# Side-chain preferences at a nanobody interface with a tick lipid-recognition protein

The surface covered by the nanobody was a largely nonpolar patch of strands and adjoining loops on an MD-2-related lipid-recognition domain-containing protein from ticks of the subfamily Rhipicephalinae. All structures and changes in binding described here were computed, and none was observed experimentally.

Target sequence: MFPQFYTGGDFKEVRVNPCTQLPCNFERGKSVGIEVDFTPEANFDRLQATFKGELTPGTWLPLPGFKKNACAKSGLECPLEAGKQYTFSKQISVLPSFPTLEIKAEVRLKAGNGTTIFCFYVPVKIV

Starting nanobody: EVQLVESGGGVVQPGGSLRLSCVASRILSSNNVMAWYRQTPGNQRDWLATILIKEMIGYADSVKGRFTVSRDNAKNTVYLQMNSLRPEDTALYYCRDPRRDYWGQGTLVTVSS

Predicted complex (target, then binder):
């Protein structure tokens, strides 16, 4: 739905639900689903997903509620095969204690060799 | 206007520990981002740690595992616990509200035998 940057792989679509406009409202105490359709350019294994927030320009902190192991419970089968289309899927629980603010969220999938498979950004407002 | 006041600096031997405090004269709500930096003479200020909430903290690689940032919003205070101190940690330590670009005056830490 929303255009994003990536630095590796063939990246077709990002879906964020619920999100009807940007910045996406992430409601405290609720879950948000993120799906990414992509086609990796190489074989990859030992996948890790990261979820970070930019609170001030250039300063990125890990956002809570996101497990790093992307070979489990992410809709992916490891190892990834070059040229095959996959859908990465994760649910993010928004902490009830999270303060109200706007952040630029980064979602990144990395392989065990350090290669970034995809990377995109979502402007988010915690509500 | 917000003032940030650091304290807790001093002289400590290598391997020692110190806890720095940063008290705000008026702290904004839980959405304040607070950070620690340090500066050695002739160099730019180096970022060390940033905290929003206890679940959202970041550290520079040079201090990860040795330094711990925390906050107590009821006291309008941010802390930096520094363990396993080394001579290269000798610096003037600052807290900062990076969204508003407020800086404290700094507190000096000297690690020397």
């Amino acid at each position: 739905m929303f255009p994003q940057f990536y630095t590796g792989g063939d990246f077709k679509e990002v879906r964020v639900n619920p999100c009807t406009q940007l910045p996406c409202n992430f409601e405290r105490g609720k879950s948000v689903g993120i799906e990414v359709d992509f086609t990796p350019e190489a074989n990859f294994d030992r996948l890790q997903a990261t979820f970070k927030g930019e609170l001030t320009p250039g300063t990125w902190l890990p956002l809570p509620g996101f497990k790093k192991n992307a070979c489990a419970k992410s809709g992916l089968e490891c190892p990834l095969e070059a040229g095959k289309q996959y859908t990465f899927s994760k649910q993010i629980s928004v902490l009830p204690s999270f303060p109200t603010l706007e952040i630029k969220a980064e979602v990144r999938l990395k392989a065990g060799n350090g290669t970034t498979i995809f990377c995109f950004y979502v402007p988010v407002k915690i509500v | 206007e917000v003032q940030l006041v650091e304290s807790g600096g001093g002289v400590v031997q290598p391997g020692g520990s110190l806890r720095l405090s940063c008290v705000a004269s008026r702290i904004l709500s839980s959405n304040n981002v607070m950070a620690w930096y340090r500066q050695t003479p002739g160099n730019q200020r180096d970022w060390l740690a940033t905290i929003l909430i206890k679940e959202m903290i970041g550290y520079a690689d040079s201090v990860k595992g040795r330094f711990t940032v925390s906050r107590d919003n009821a006291k309008n205070t941010v802390y930096l616990q520094m363990n396993s101190l080394r001579p290269e940690d000798t610096a003037l330590y600052y807290c900062r509200d990076p969204r508003r670009d407020y800086w404290g005056q700094g507190t000096l830490v000297t690690v020397s035998s």

Residues are numbered sequentially along each chain, without an antibody scheme, and belong to the nanobody unless assigned to the target. Initially, CDR1 placed N31 against target P99 and L101, and V33 against target L55. CDR2 spread T50, L52, I53, E55 and M56 across the patch, while in CDR3, P98 and R99 met target T56 and R99 hydrogen-bonded to the backbone of target L55. Each step was compared with the parent sequence, meaning the best design up to that point.

## Step 1: N31W/L52M/M56Y

N31 had rested on target P99 and L101, L52 on target L55, F98, P99 and L101, and M56 on target L55, L61, L63 and F98. With N31W/L52M/M56Y the modelled interface deteriorated, and the parent sequence was kept. The variant could not be placed reliably on the target. Two new aromatic side chains may have crowded the site, although no single mutation could be blamed.

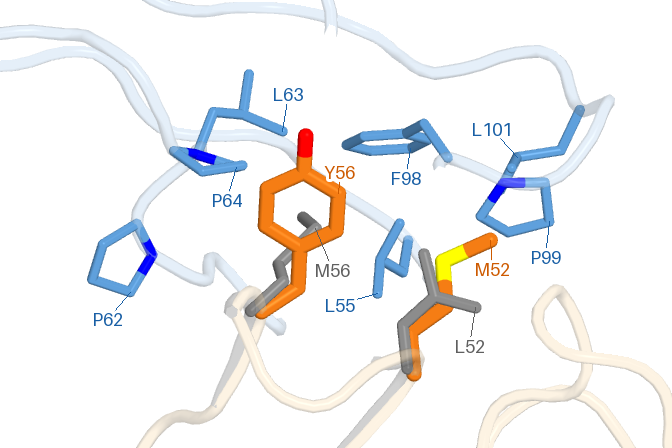
M56Y and L52M laid onto the parent's pose near target L55, L63, F98 and P99, with old side chains gray, new ones orange and target residues blue. These views use one predicted model apiece and draw its polar contacts as dashes; the text goes by what most predictions agree on, which may be fewer bonds.

## Step 2: S30I/T50S

S30I/T50S enlarged a serine that grazed target P99 and trimmed a threonine lying against target T59 and L61. Predicted affinity decreased, so the pair was dropped. No dependable binding geometry emerged; losing the threonine methyl beside a target leucine was one possible cost, and exposing an isoleucine another.

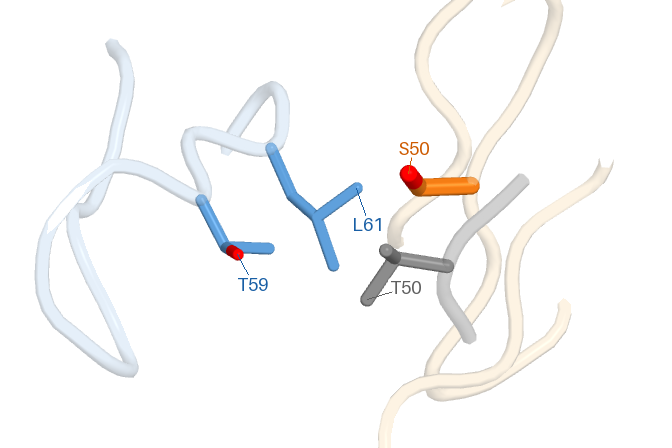
T50S beside target T59 and L61.

## Step 3: S29P/I57V

Before S29P/I57V, S29 had no persistent contact with the target, and I57 only brushed target L61 and P62. The mutations were predicted to be beneficial and entered the parent sequence. P29 and V57 behaved like their predecessors, while N31 lost its packing with target L101, and R99 with target T56. The contacts did not explain the gain, though proline might have stiffened CDR1.

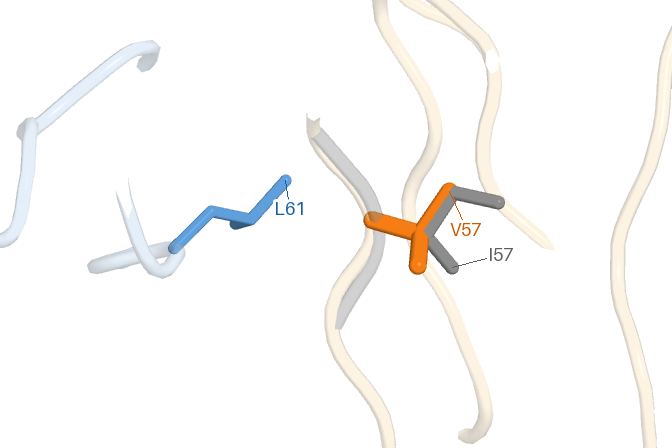
I57V next to target L61.

## Step 4: N31I/G58L/P98L

N31I/G58L/P98L introduced branched hydrocarbons where N31 met target P99, G58 skimmed target L61 and P98 leaned on target T56. Predicted affinity decreased sharply, and the variant was discarded. Its position on the target was uncertain. Added bulk, particularly in place of glycine, may have kept the loops from settling.

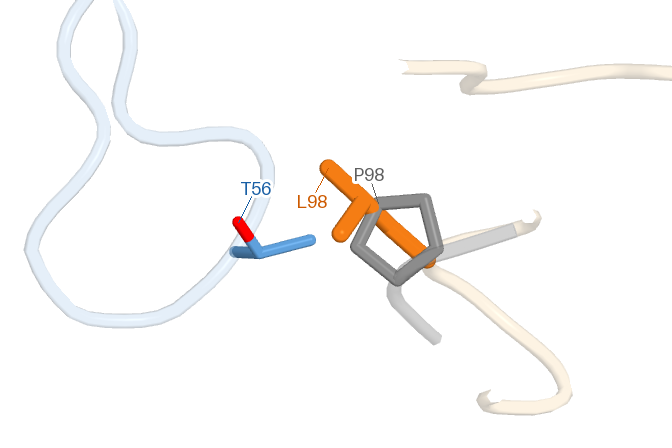
P98L superimposed on the parent's pose, with target T56.

## Step 5: V33L/E55L

V33 had contacted target L55, and the nanobody's E55 had lain along target P64 and L95. V33L/E55L was expected to hurt considerably and was not retained. No trustworthy complex was obtained. Leucine might have been too long at position 33, or position 55 might have needed a polar tip facing solvent.

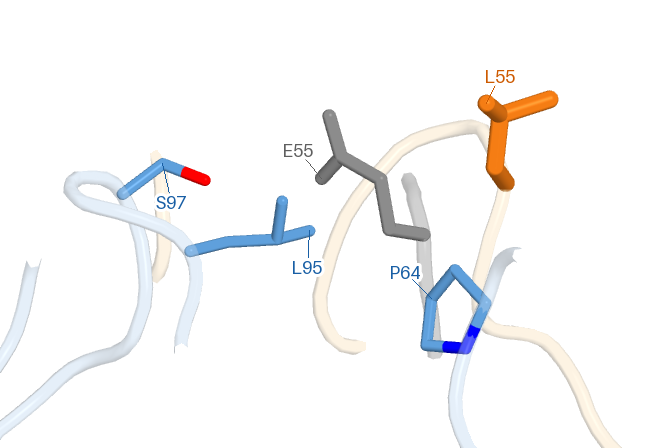
E55L among target P64, L95 and S97.

## Step 6: M56I/V57L/G58I

M56I/V57L/G58I rewrote a stretch in which M56 nestled among target G53, L55, L61, L63 and F98, and both following residues lightly touched target L61. The modelled interface deteriorated severely, leaving the parent sequence in place. New contacts could not be assigned. Isoleucine, which branches near the backbone, plausibly fitted poorly where flexible methionine or tiny glycine had been.

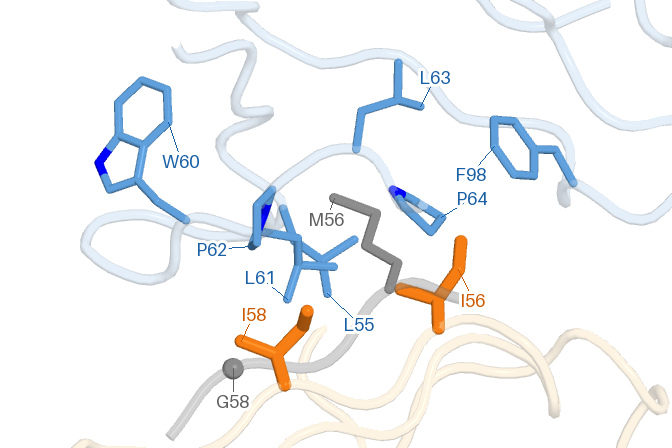
M56I and G58I with target L55, W60 to P64, and F98.

## Step 7: S30D/G58A/P98V

S30 and G58 had made glancing contact with target P99 and L61, respectively, whereas P98 sat against target T56. Predicted affinity increased with S30D/G58A/P98V, and all three were carried forward. The new contacts were light: D30 with target P99, A58 with target W60, L61 and P62, and V98 with target T56 and T59. M56 exchanged target G53 for target P64, T50 lost target T59, and L52 lost target F98. The alanine methyl may have filled a small gap, but its contribution was not isolated.

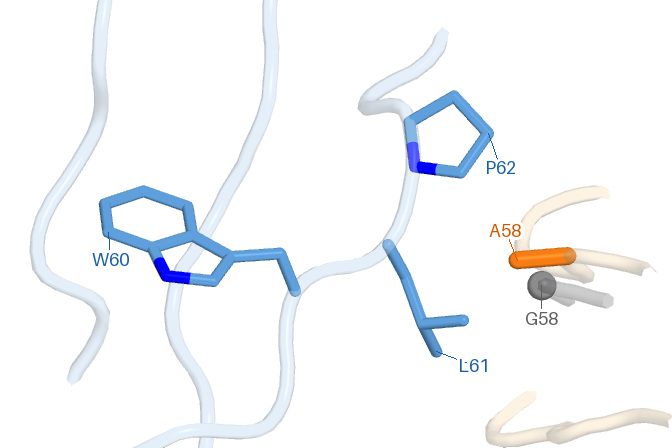
G58A facing target W60, L61 and P62.

## Step 8: V57L/A58V

V57L/A58V enlarged two residues in loose contact with target L61 and P62, the alanine also reaching target W60. The pair was predicted to be deleterious and was set aside. L57 remained peripheral, while V58 pressed against target L61 and P62. Closer contact thus brought no net benefit, perhaps because the space suited only a methyl group.

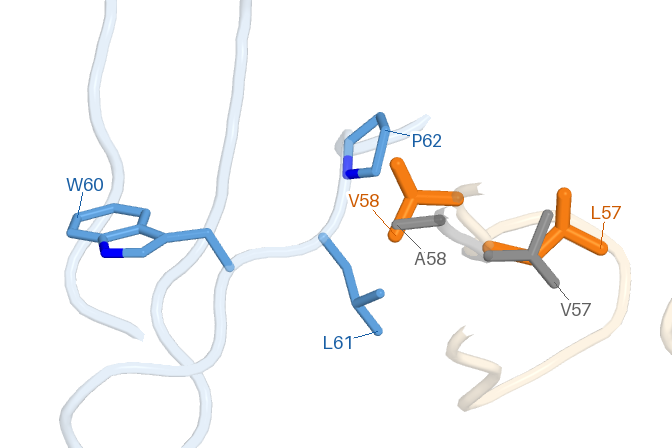
A58V and V57L alongside target W60, L61 and P62.

## Step 9: D30M/N31K/V57Y

The residues replaced in D30M/N31K/V57Y were all marginal contacts in this parent: D30 with target P99, N31 with target P99 to L101, and V57 with target L61 and P62. A large decrease in predicted affinity ruled the variant out. K31 lay against target P99 and Y57 stayed marginal, but M30 found no stable partner. I53 also lost its packing with target P99, and M56 with target P64, suggesting that peripheral changes had unsettled CDR2.

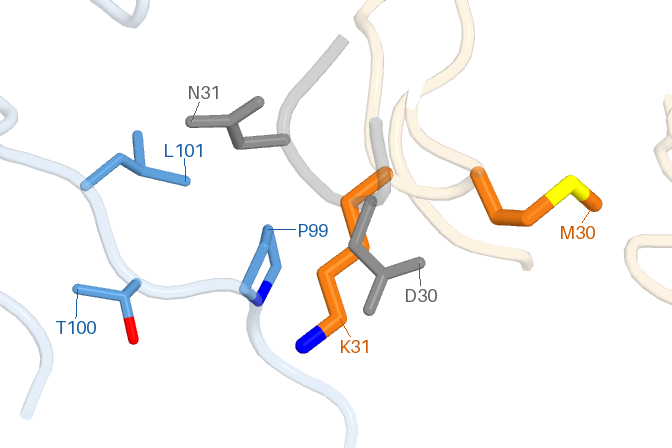
N31K and D30M near target P99, T100 and L101.

## Step 10: E55M/A58M

E55M/A58M put methionines in place of the glutamate against target P64 and L95 and the alanine bordering target W60 to P62. The combination was predicted to be strongly deleterious and went no further. Its binding mode remained unresolved. Crowding at position 58 would agree with step 8, although removal of the charge could also have mattered.

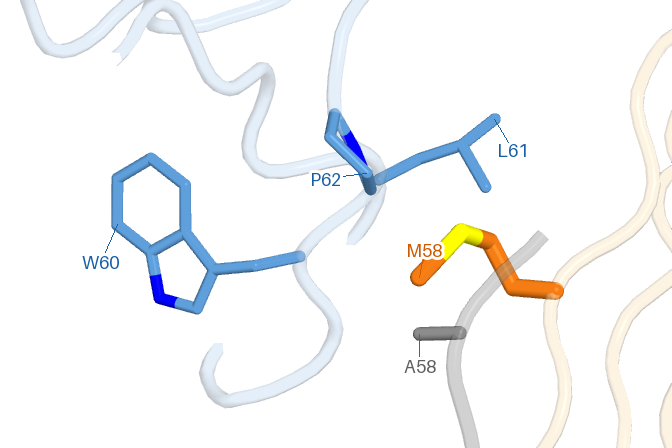
A58M opposite target W60, L61 and P62.

## Step 11: L52F/R99L

In the parent, L52 contacted target L55 and P99, while R99 met target T56 and hydrogen-bonded to the backbone of target L55. L52F/R99L was expected to hurt badly, so both original residues stayed. No credible docked arrangement was found. A leucine side chain could not have supplied that hydrogen bond, and the phenyl ring may have overfilled position 52.

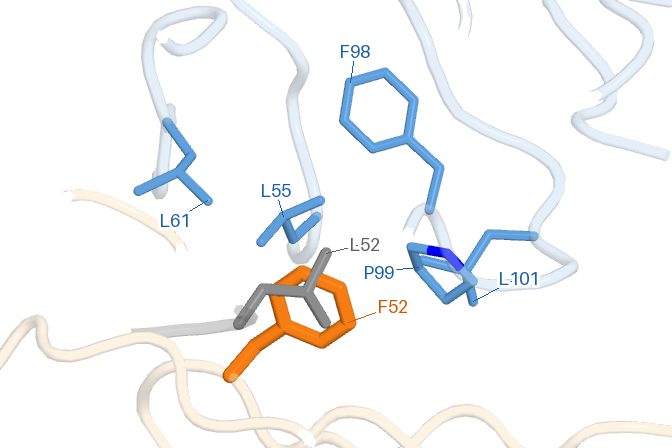
L52F amid target L55, L61, F98, P99 and L101.

## Step 12: D30N/N32S

D30N/N32S neutralized an aspartate at the edge of target P99 and shortened an asparagine with no lasting target contact. The modelled interface improved, and the variant became the parent sequence. N30 still only grazed target P99, and S32 remained uninvolved. The contacts offered no explanation; an effect on the shape of CDR1 was conceivable.

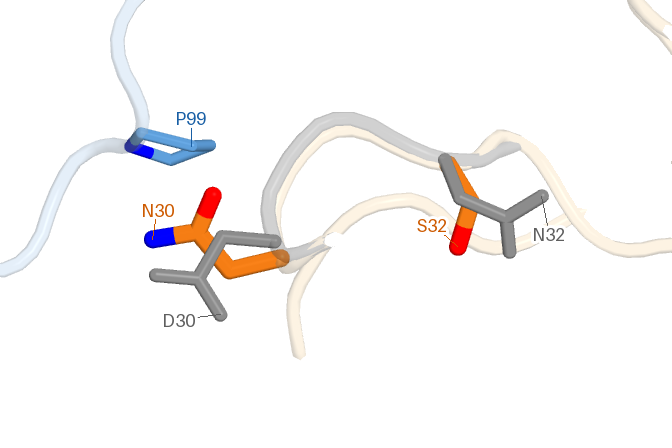
D30N and N32S with target P99.

## Step 13: N30D/V57I/R99K

N30D/V57I/R99K restored earlier residues at two light contacts, N30 by target P99 and V57 by target L61 and P62, and replaced the arginine engaging target L55 and T56. Together the mutations were expected to help, and they were adopted. D30 now sat firmly against target P99, and I57 remained peripheral. K99 kept target T56 but lacked the backbone hydrogen bond, which therefore appeared dispensable. Closer seating of CDR1 may have contributed to the gain.

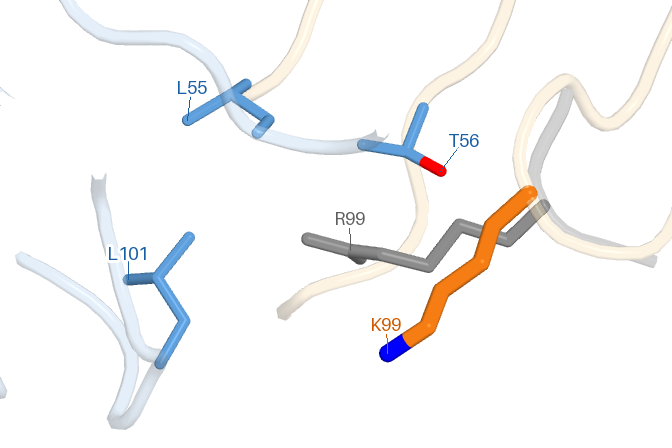
R99K near target L55, T56 and L101.

## Step 14: N31Y/A58L

By now N31 both rested on target P99 and hydrogen-bonded to the backbone of target T100, while A58 still skimmed target W60 to P62. With N31Y/A58L, predicted affinity decreased steeply, and the parent sequence stood. Y31 contacted target L101 in place of both earlier partners, and L58 pressed on target P62. These nonpolar contacts probably failed to offset the lost hydrogen bond, crowding at position 58, or both.

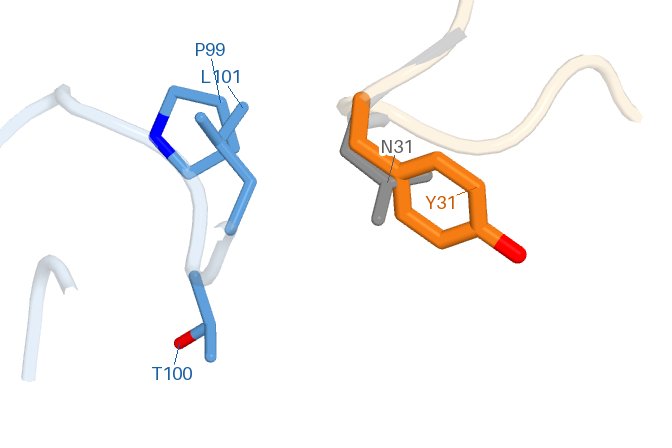
N31Y beside target P99, T100 and L101.

## Step 15: N31R/I53D/V98F

N31R/I53D/V98F altered the same hydrogen-bonding asparagine, an isoleucine against target P99 and a valine just reaching target T56 and T59. The set was predicted to be highly deleterious and was rejected. The model gave no reliable placement. Putting a carboxylate against proline could have carried a desolvation cost, and the other two mutations added considerable bulk.

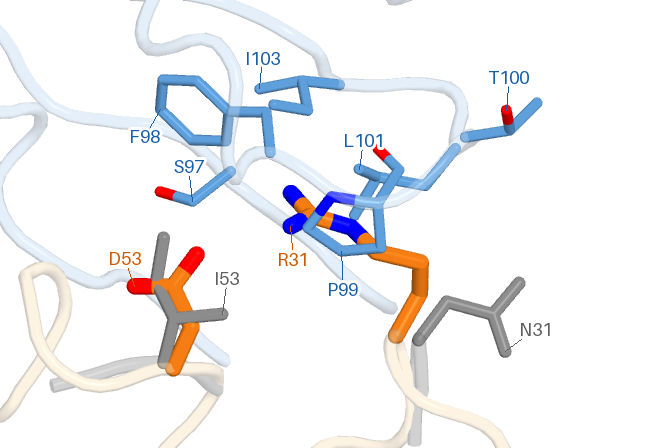
N31R and I53D overlaid on the parent's pose, with target S97 to L101 and I103.

## Step 16: T50I/E55K/I57V

T50 had abutted target L61, E55 had contacted target P64 and L95, and I57 had brushed target L61 and P62. The modelled interface deteriorated greatly under T50I/E55K/I57V, which was not kept. The complex was too uncertain for contacts to be read. Since valine had been tolerated at position 57, the charge reversal or the larger residue at position 50 was the likelier cause.

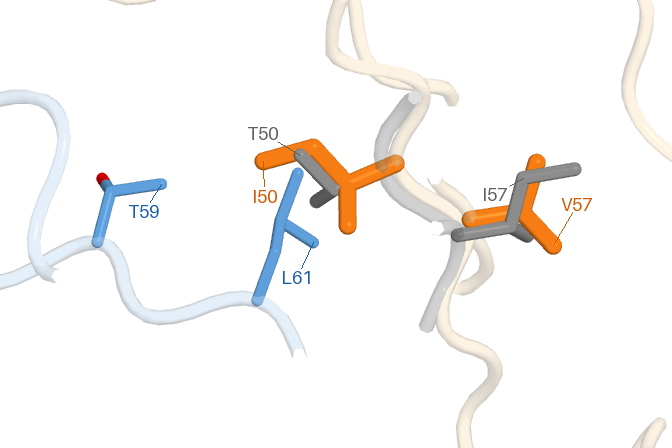
T50I and I57V mapped onto the parent's pose beside target T59 and L61.

## Step 17: L52W/A58G

L52W/A58G enlarged the leucine lodged among target L55, P99 and L101 and removed the methyl bordering target W60 to P62. This was expected to hurt substantially, and the parent sequence was unchanged. No well-defined pose resulted. Glycine had been compatible with the interface in earlier designs, so suspicion fell mainly on the bulky indole.

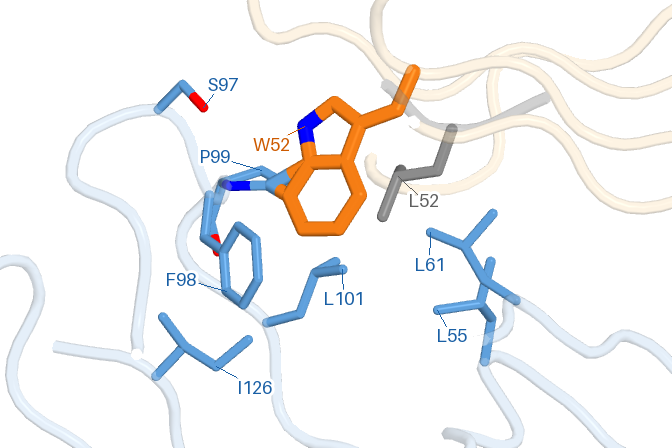
L52W surrounded by target L55, L61, F98, P99 and L101.

## Step 18: I57N/K99H

I57N/K99H replaced an isoleucine fringing target L61 and P62 and a lysine lying on target T56. Predicted affinity decreased markedly, and neither mutation was retained. Both new residues preserved those contacts, but M56 lost its packing with target P64. So small a change hardly explained the result; lost hydrophobicity at position 57 or reduced positive charge at position 99 may have contributed.

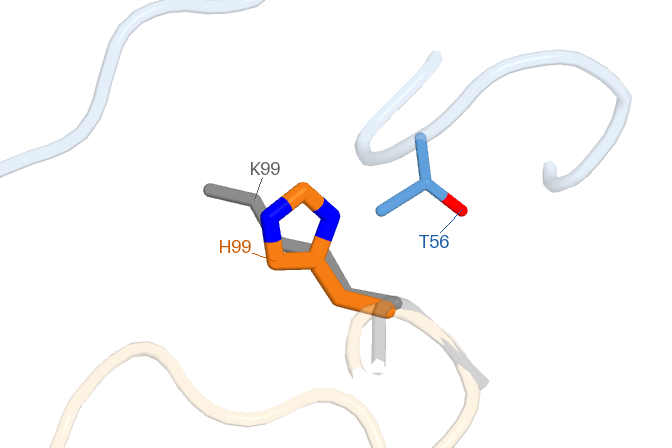
K99H against target T56.

## The resulting design and what the target favored

The best design arose in step 13, and its predicted affinity was far higher than that of the starting nanobody. It carried S29P/S30D/N32S/G58A/P98V/R99K, and its interface was modelled with confidence.

Final nanobody: EVQLVESGGGVVQPGGSLRLSCVASRILPDNSVMAWYRQTPGNQRDWLATILIKEMIAYADSVKGRFTVSRDNAKNTVYLQMNSLRPEDTALYYCRDVKRDYWGQGTLVTVSS

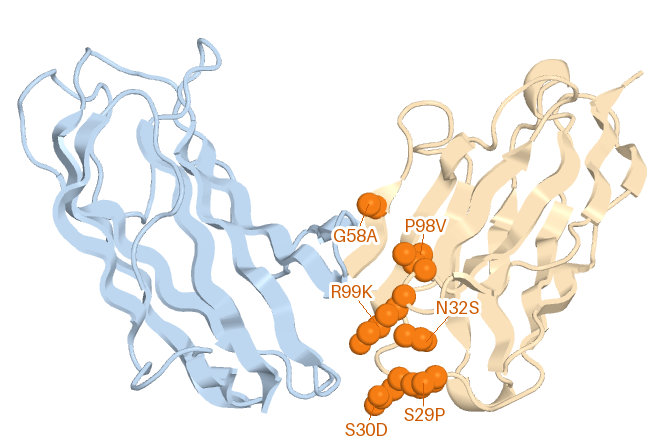
The whole final complex, with the target pale blue, the nanobody pale orange and side chains differing from the start as orange spheres.

The predictions favored a core of medium-sized nonpolar side chains: flexible M56 across target L55, L61, L63, P64 and F98, L52 among target L55, P99 and L101, I53 on target P99, and V33 on target L55. Around it they favored polar residues that could also pack, namely T50 on target L61, E55 along target P64 and L95, and D30 and N31 on target P99, with N31 hydrogen-bonding to the backbone of target T100. Position 58 appeared to need alanine or glycine, position 57 valine or isoleucine, and position 99 a long, basic side chain beside target T56.

Because mutations always came in groups, these preferences remained inferences. The predictions argued against aromatic rings at position 52, anything larger than alanine at position 58, and replacement of N31, E55 or M56. They favored leaving the core intact and making modest changes around its rim.